# Mutating a minibinder against a YdhG-like domain-containing protein

Target, a YdhG-like domain-containing protein: MNLQTDTQKSAQSTAAINKKSDRFTNEEKAAMKERAKELKAEARASKDREAGENTVLAAIAAMQEPDRSIAERLHAIIKASAPDLSPKTWYGMPAYARDGKVVCFFQSAQKFNTRYATLGFNDTAKLDEGDLWPVAFGLTKLTATEEAKISALVKKAVS

Starting binder, 64 residues: QTLLERVEEILRRPQPPQEKVRNIARAAKRYGATFSEVERILDLVGEFFGDAEAVADVLEAILQ

Predicted structure:
């Protein structure tokens, strides 16, 4: 990614004029803001152009074991339990969204350097129950018992 | 420790991606990142996440 433009050449002169409280010149800030908008548009266009499931399956295929097998099984469970959620990648993670908003996601242990993988739920998940409820789960292995719990949880999250 | 070394360390931490974004932006601000250092940070972020959304979020957080 290249942020350099003609504004960078003039930015060195302008930076000498700007006060120390402003780390970037006005020209640099404008270029950075424009680049951020371009990256957001690129992310949206890329995910709109591809079937979201194919991008998720590619992200899962790139994982190491045991994360890959866990993610594969979670993908199947979530599709069956909440078919209205659309698979997409989110920060390179498998994620499942409604109306463009991620409801839940899978964070691999290997990539994120954690002792366990995570099945996480965002604020859009309807898991509210009383004054205390879980929003993330650590996973080291999936058994039929855990799969049944996850299916029920995902159905509740989208209810 | 250089800024880029600090960013690499943050990316390796066992913490959620949104926290990594916040910490990277905070480090860039604290170190007084130059324009070229921001560009390098975005490359590291893009390589790690593989997602333009993450890169955009880091850049936006640096600007705030």
């Amino acid at each position: 990614m290249n942020l350099q433009t003609d504004t960078q050449k003039s930015a060195q002169s302008t930076a000498a004029i700007n006060k120390k409280s402003d780390r970037f010149t006005n020209e640099e800030k404008a270029a950075m803001k424009e680049r951020a908008k371009e990256l957001k548009a690129e992310a949206r266009a890329s995910k709109d152009r591809e079937a979201g499931e194919n991008t998720v399956l590619a992200a899962i295929a790139a994982m190491q074991e045991p994360d890959r097998s866990i993610a594969e099984r979670l993908h199947a469970i979530i599709k069956a339990s909440a078919p209205d959620l659309s698979p997409k990648t989110w920060y390179g993670m498998p994620a499942y969204a409604r109306d463009g908003k991620v409801v839940c996601f899978f964070q691999s242990a290997q990539k994120f350097n954690t002792r366990y993988a995570t099945l996480g739920f965002n604020d859009t998940a309807k898991l509210d129950e009383g004054d205390l409820w879980p929003v993330a789960f650590g996973l080291t292995k999936l058994t039929a018992t855990e799969e049944a719990k996850i299916s029920a949880l995902v159905k509740k999250a989208v209810s | 420790q250089t800024l880029l070394e600090r960013v690499e360390e943050i990316l390796r931490r066992p913490q959620p991606p949104q926290e990594k974004v916040r910490n990277i932006a905070r480090a860039a601000k604290r170190y007084g990142a130059t324009f070229s250092e921001v560009e390098r940070i975005l490359d590291l972020v893009g390589e790690f996440f593989g997602d333009a959304e993450a890169v955009a979020d880091v850049l936006e957080a640096i600007l705030q």

The site had two main parts. Binder helices 3 and 4 lay against target Phe24 and a helical stretch including target Met32, Ala36 and Leu39. Binder helix 2 and its neighbours met strands and loops around target Trp90, Tyr91 and Met93, along with target Phe112.

All structures and binding outcomes here were computed, and none was tested by experiment. Each mutant was built on, and compared with, the best design so far, called the reference. Mutations always refer to the binder.

## 1. Ala28Lys/Leu63Lys

The predicted outcome for Ala28Lys/Leu63Lys, compared with the starting reference, was a wash. In helix 2, Ala28 had made no lasting contact, whereas Lys28 touched target Phe24 and hydrogen-bonded to the backbone of target Asp22. In helix 4, Lys63 kept the leucine's contacts with target Met32 and Lys33 but lost target Lys29. Binder Ile62 also left target Phe24, so gains and losses may have cancelled.

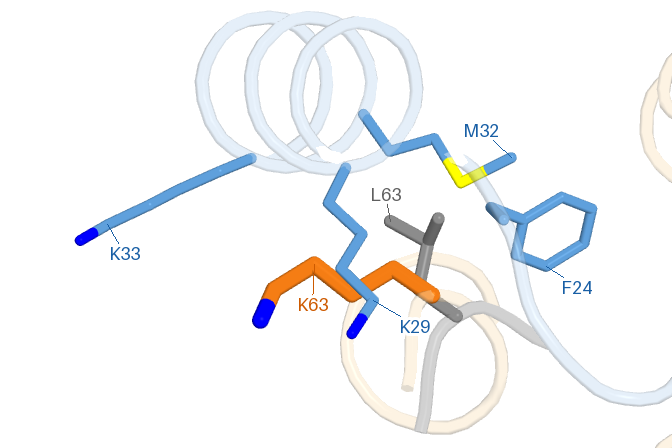
Leu63Lys, with the old side chain in gray, the new one in orange, and target Phe24, Lys29, Met32 and Lys33 in blue. The close-ups each come from a single predicted structure, whose polar contacts are dashed; the description keeps to bonds found in a majority of the models.

## 2. Ala33Ser/Leu63Glu

The Ala33Ser/Leu63Glu mutant was predicted to bind about as tightly as the reference. Loop position 33 only grazed target Phe24 with either side chain. Glu63, like the leucine, rested against target Lys29, Met32 and Lys33. With both charges tolerated, position 63 seemed undemanding.

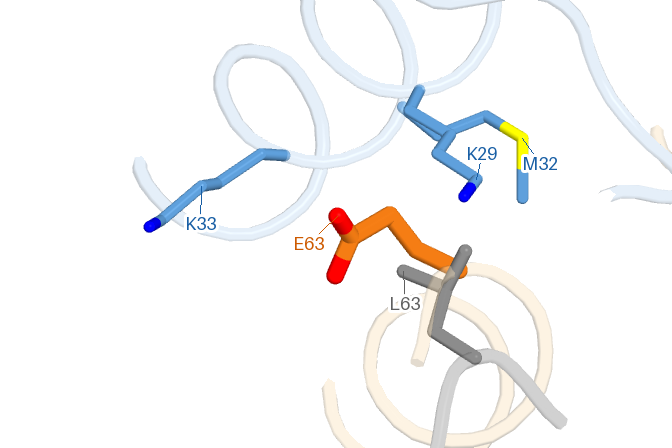
Leu63Glu beside target Lys29, Met32 and Lys33.

## 3. Arg12Tyr/Lys20Tyr

With Arg12Tyr/Lys20Tyr, predicted binding went up, and this mutant became the reference. In helix 1, Arg12 had made a backbone hydrogen bond to target Asn113; Tyr12 instead lay against target Phe112 and Asn113. In helix 2, Tyr20 kept the lysine's contact with target Phe112 and added a hydrogen bond to target Gln107. Aromatic rings plausibly suited the phenylalanine better than flexible, charged chains, though this mutant could not separate their contributions.

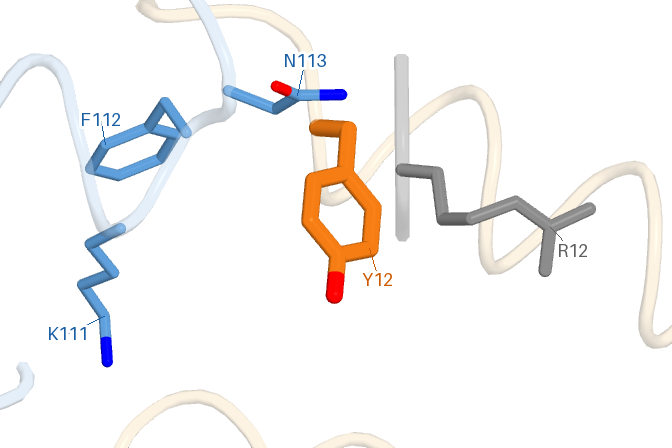
Arg12Tyr beside target Lys111, Phe112 and Asn113.

## 4. Phe35Ala/Ala52Leu

For Phe35Ala/Ala52Leu, the computed result was a draw with the reference. Removing the ring from helix 3 left position 35 only brushing target Glu28 and Met32, its former packing partners. In helix 4, Leu52 met the same target residues as the alanine, Glu42 and Ala43. The ring appeared dispensable, unless the leucine masked its loss.

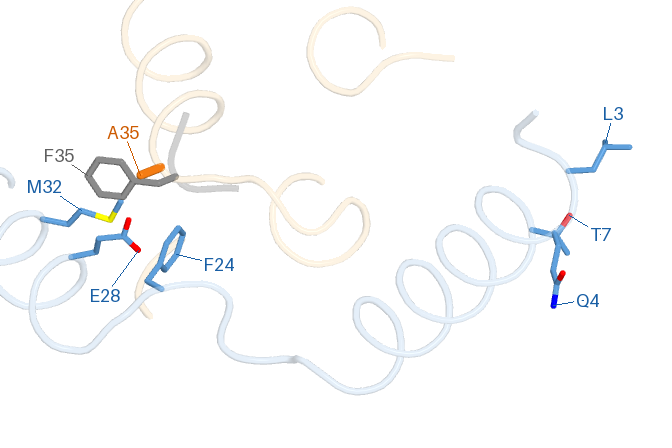
Phe35Ala with target residues including Phe24, Glu28 and Met32.

## 5. Asp43Met/Ile62Tyr

Asp43Met/Ile62Tyr was modelled as binding about as well as the reference. Position 43, in helix 3, had no persistent target contact before or after. In helix 4, Tyr62 sat against target Phe24 just as the isoleucine had, so the larger side chain found no new partner.

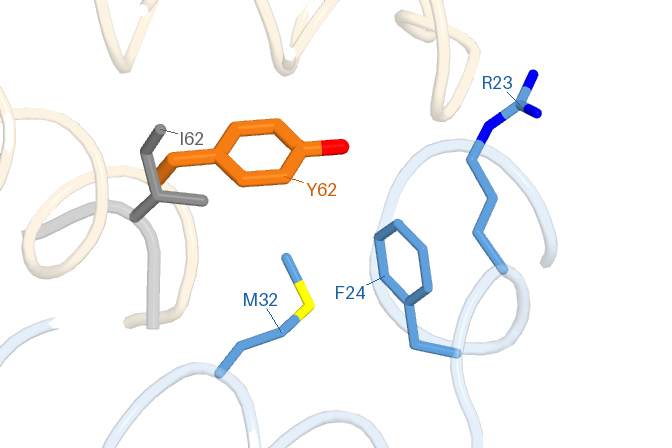
Ile62Tyr near target Arg23, Phe24 and Met32.

## 6. Phe35Ile

When Phe35Ile was made, predicted binding stayed put. The branched side chain kept target Glu28 and exchanged target Met32 for target Leu3 and Phe24. Meanwhile binder Val38 and Ile62 lost hold of that phenylalanine, suggesting that hydrophobic contact had merely been redistributed.

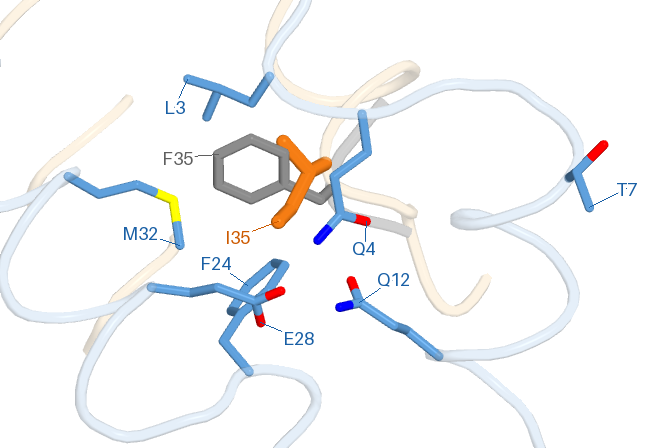
Phe35Ile with target residues including Leu3, Phe24, Glu28 and Met32.

## 7. Phe49Tyr/Leu59Asp

The predicted outcome for Phe49Tyr/Leu59Asp was a loss against the reference. In helix 3, either ring at position 49 touched target Tyr91. In helix 4, Leu59 had nestled among target Met32, Arg35 and Ala36. Asp59 formed a salt bridge with that arginine and a hydrogen bond to the alanine's backbone, but gave up the methionine.

Binder Tyr12 and Pro14 also lost target Phe112. Stripping water from a carboxylate is costly and may have outweighed the new bonds, although neither mutation was tested alone.

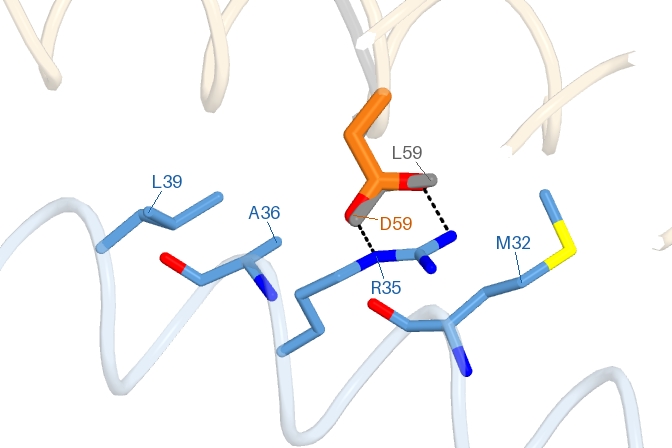
Leu59Asp among target Met32, Arg35, Ala36 and Leu39.

## 8. Arg30Gln/Phe35Met

The Arg30Gln/Phe35Met mutant roughly matched the reference in predicted affinity. Position 30, in helix 2, had no steady partner on the target in either form. Met35 preserved the ring's contacts with target Glu28 and Met32 and also reached target Phe24, another sign that this position accepted varied shapes.

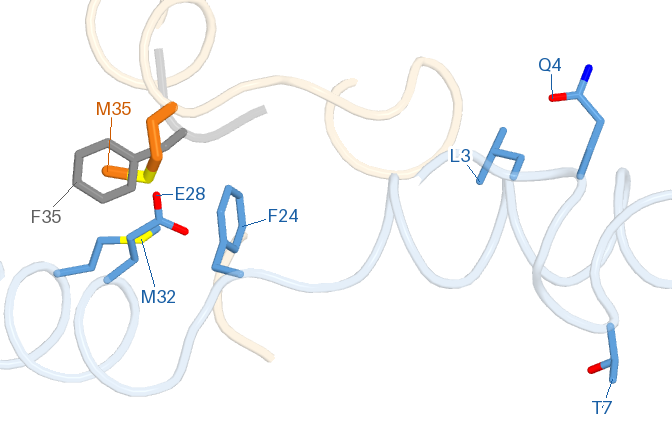
Phe35Met with target residues including Phe24, Glu28 and Met32.

## 9. Ala52Arg

With Ala52Arg, computed binding held level with the reference. The alanine had touched target Glu42 and Ala43, while the arginine lay along target Leu39 and Glu42. Despite the neighbouring opposite charges, no salt bridge formed between the arginine and the glutamate.

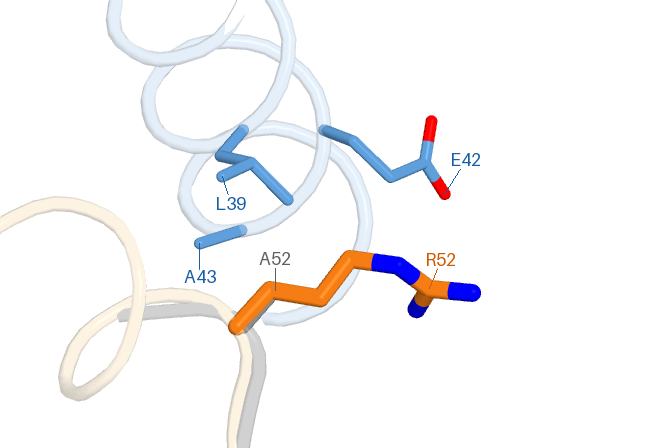
Ala52Arg beside target Leu39, Glu42 and Ala43.

## 10. Phe35Leu/Ala52Glu

The modelled outcome for Phe35Leu/Ala52Glu was a wash. Leu35 kept target Glu28 and traded target Met32 for target Gln8 and Phe24. Glu52 touched only target Leu39, perhaps turned away from target Glu42 by their like charges. Arg12Tyr/Lys20Tyr remained the reference.

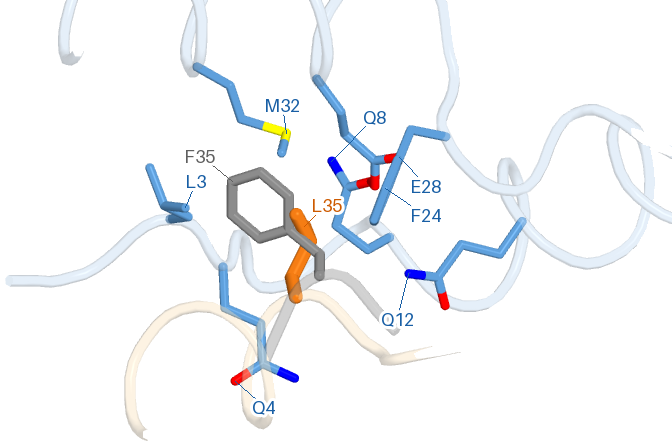
Phe35Leu with target residues including Gln8, Phe24, Glu28 and Met32.

## 11. Val21Pro/Ala52Arg

The Val21Pro/Ala52Arg mutant was predicted to bind far more tightly than the reference, and replaced it. In helix 2, Pro21 touched target Tyr91 as the valine had, while Arg52 now formed a salt bridge with target Glu42. Binder Gln18 gained a hydrogen bond to target Asn122, and binder Lys29 reached target Arg23. Binder Tyr20 lost its bond to target Gln107 and settled against target Tyr91.

Since Ala52Arg alone had changed little, the gain appeared to need the proline, by itself or together with the arginine. Proline restricts the backbone and often bends helices, so it may have reshaped helix 2 to fit the site.

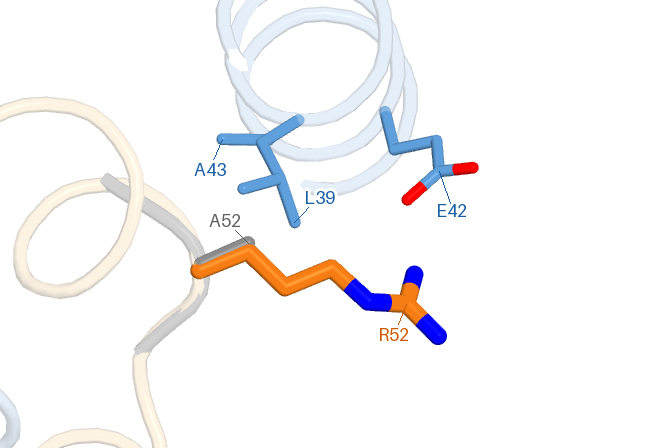
Ala52Arg in this double mutant, with target Leu39, Glu42 and Ala43.

## 12. Pro17Tyr/Phe49Tyr

With Pro17Tyr/Phe49Tyr, predicted binding fell far below that of the reference. Pro17, in helix 2, had fitted among target Trp90, Tyr91, Met93 and Phe105, and binder Phe49 had touched target Tyr91 and Met93. The mutant could not be placed reliably on the target, leaving its contacts unknown.

Tyrosine may have been too bulky for the proline's niche. However, Phe49Tyr had also been part of the loss in mutant 7, so either mutation could have contributed.

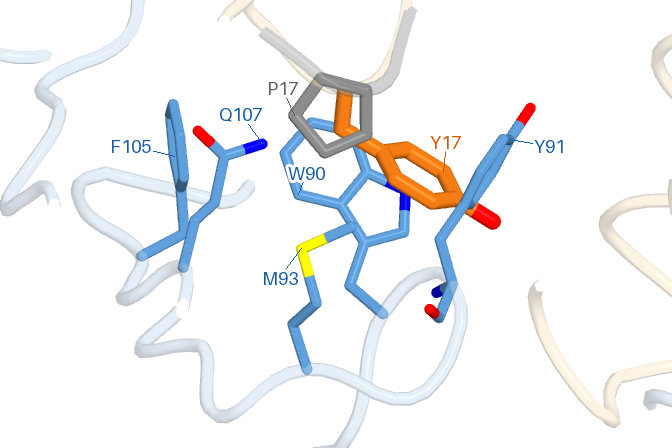
Pro17Tyr laid onto the reference's pose, with target Trp90, Tyr91, Met93, Phe105 and Gln107.

## 13. Tyr20Gly

The computed outcome for Tyr20Gly was a large loss against the reference. The tyrosine had leaned on target Tyr91, whereas glycine made no lasting contact. Binder Pro14 and Pro16 also lost target Phe112 and Phe105, respectively. The ring probably supported this whole patch, and glycine's flexibility may additionally have loosened helix 2.

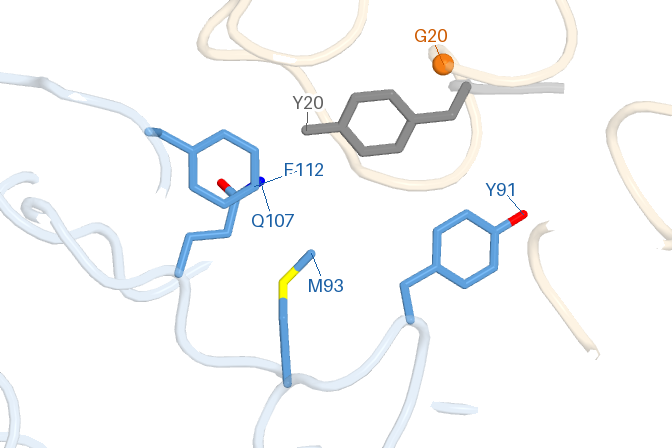
Tyr20Gly with target Tyr91, Met93, Gln107 and Phe112.

## 14. Lys29Arg

The Lys29Arg mutant was predicted to bind more tightly than the reference and was carried forward. In helix 2, the lysine had rested against target Arg23, which the new arginine only skimmed. The charge was unchanged and no new interaction appeared, so the contacts did not explain the gain.

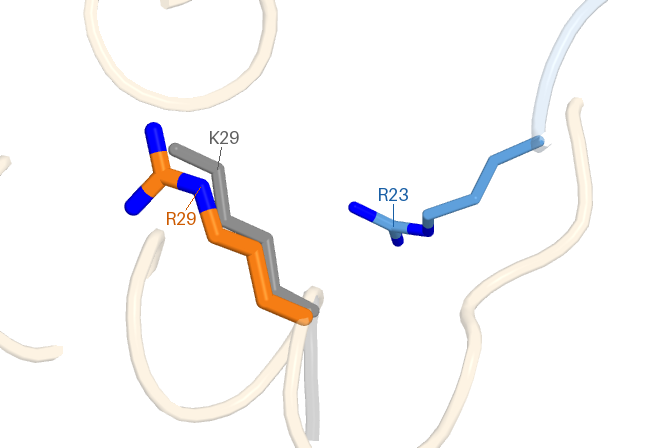
Lys29Arg beside target Arg23.

## 15. Tyr12Arg

When Tyr12Arg restored the starting residue, predicted binding went down. The reference's tyrosine had lain against target Phe112 and Asn113, but arginine made only glancing contact with the phenylalanine. This reversal isolated one half of mutant 3 and supported a role for the ring at position 12, which was retained.

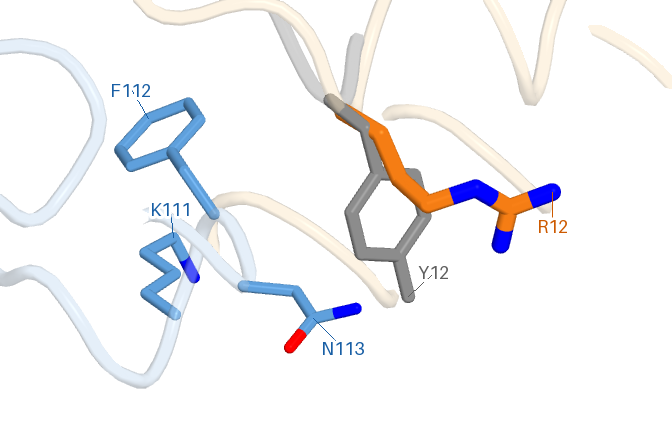
Tyr12Arg beside target Lys111, Phe112 and Asn113.

## 16. Arg13Gln

For Arg13Gln, the predicted result was a tie, and the reference stood. Either side chain at this loop position scarcely reached target Phe112, so the positive charge apparently contributed little.

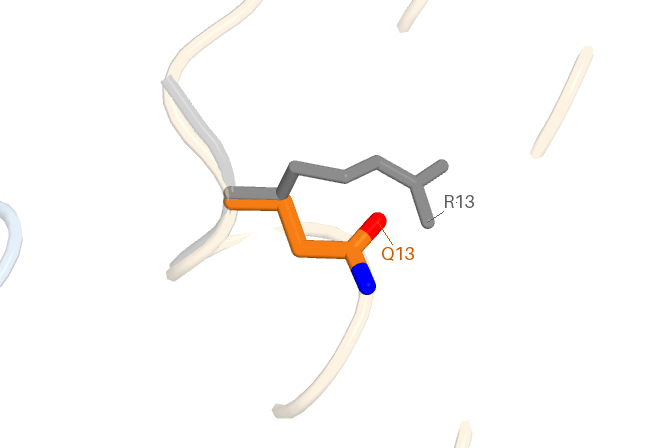
Arg13Gln, with no target residue close enough to be drawn.

## The resulting design and what the target favored

The best design was mutant 14, carrying Arg12Tyr/Lys20Tyr/Val21Pro/Lys29Arg/Ala52Arg. Its interface was modelled with confidence, and its predicted binding was far better than that of the starting binder.

Final binder: QTLLERVEEILYRPQPPQEYPRNIARAARRYGATFSEVERILDLVGEFFGDREAVADVLEAILQ

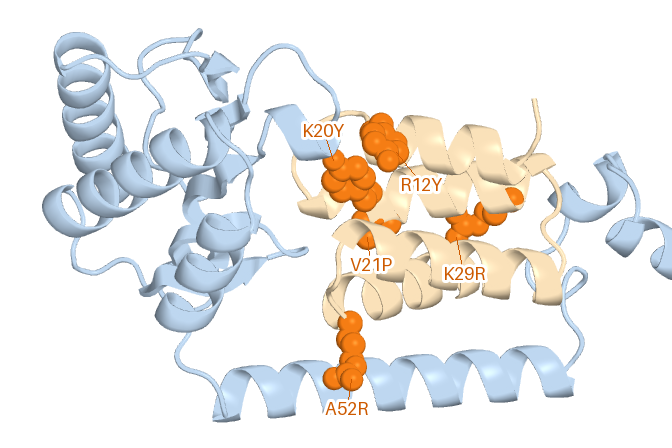
The final complex, with the target in pale blue, the binder in pale orange, and side chains that differ from the start as orange spheres.

The predictions favored close packing around target Tyr91 and Phe112, with tyrosines at binder positions 12 and 20. They also favored proline at 21 paired with arginine at 52, facing target Glu42, and arginine at 29 for reasons that remained unclear. Binder Asp51 and Asp57 hydrogen-bonded to target Tyr91, and binder Glu60 paired with target Lys40, though none of the three was varied.

Binder positions 35, 62 and 63 tolerated substitution without reward. The clearest changes to avoid were glycine at 20 and arginine at 12. On the less direct evidence of double mutants, the predictions also favored keeping a compact proline at 17, phenylalanine at 49, and a hydrophobic leucine rather than an acid at 59.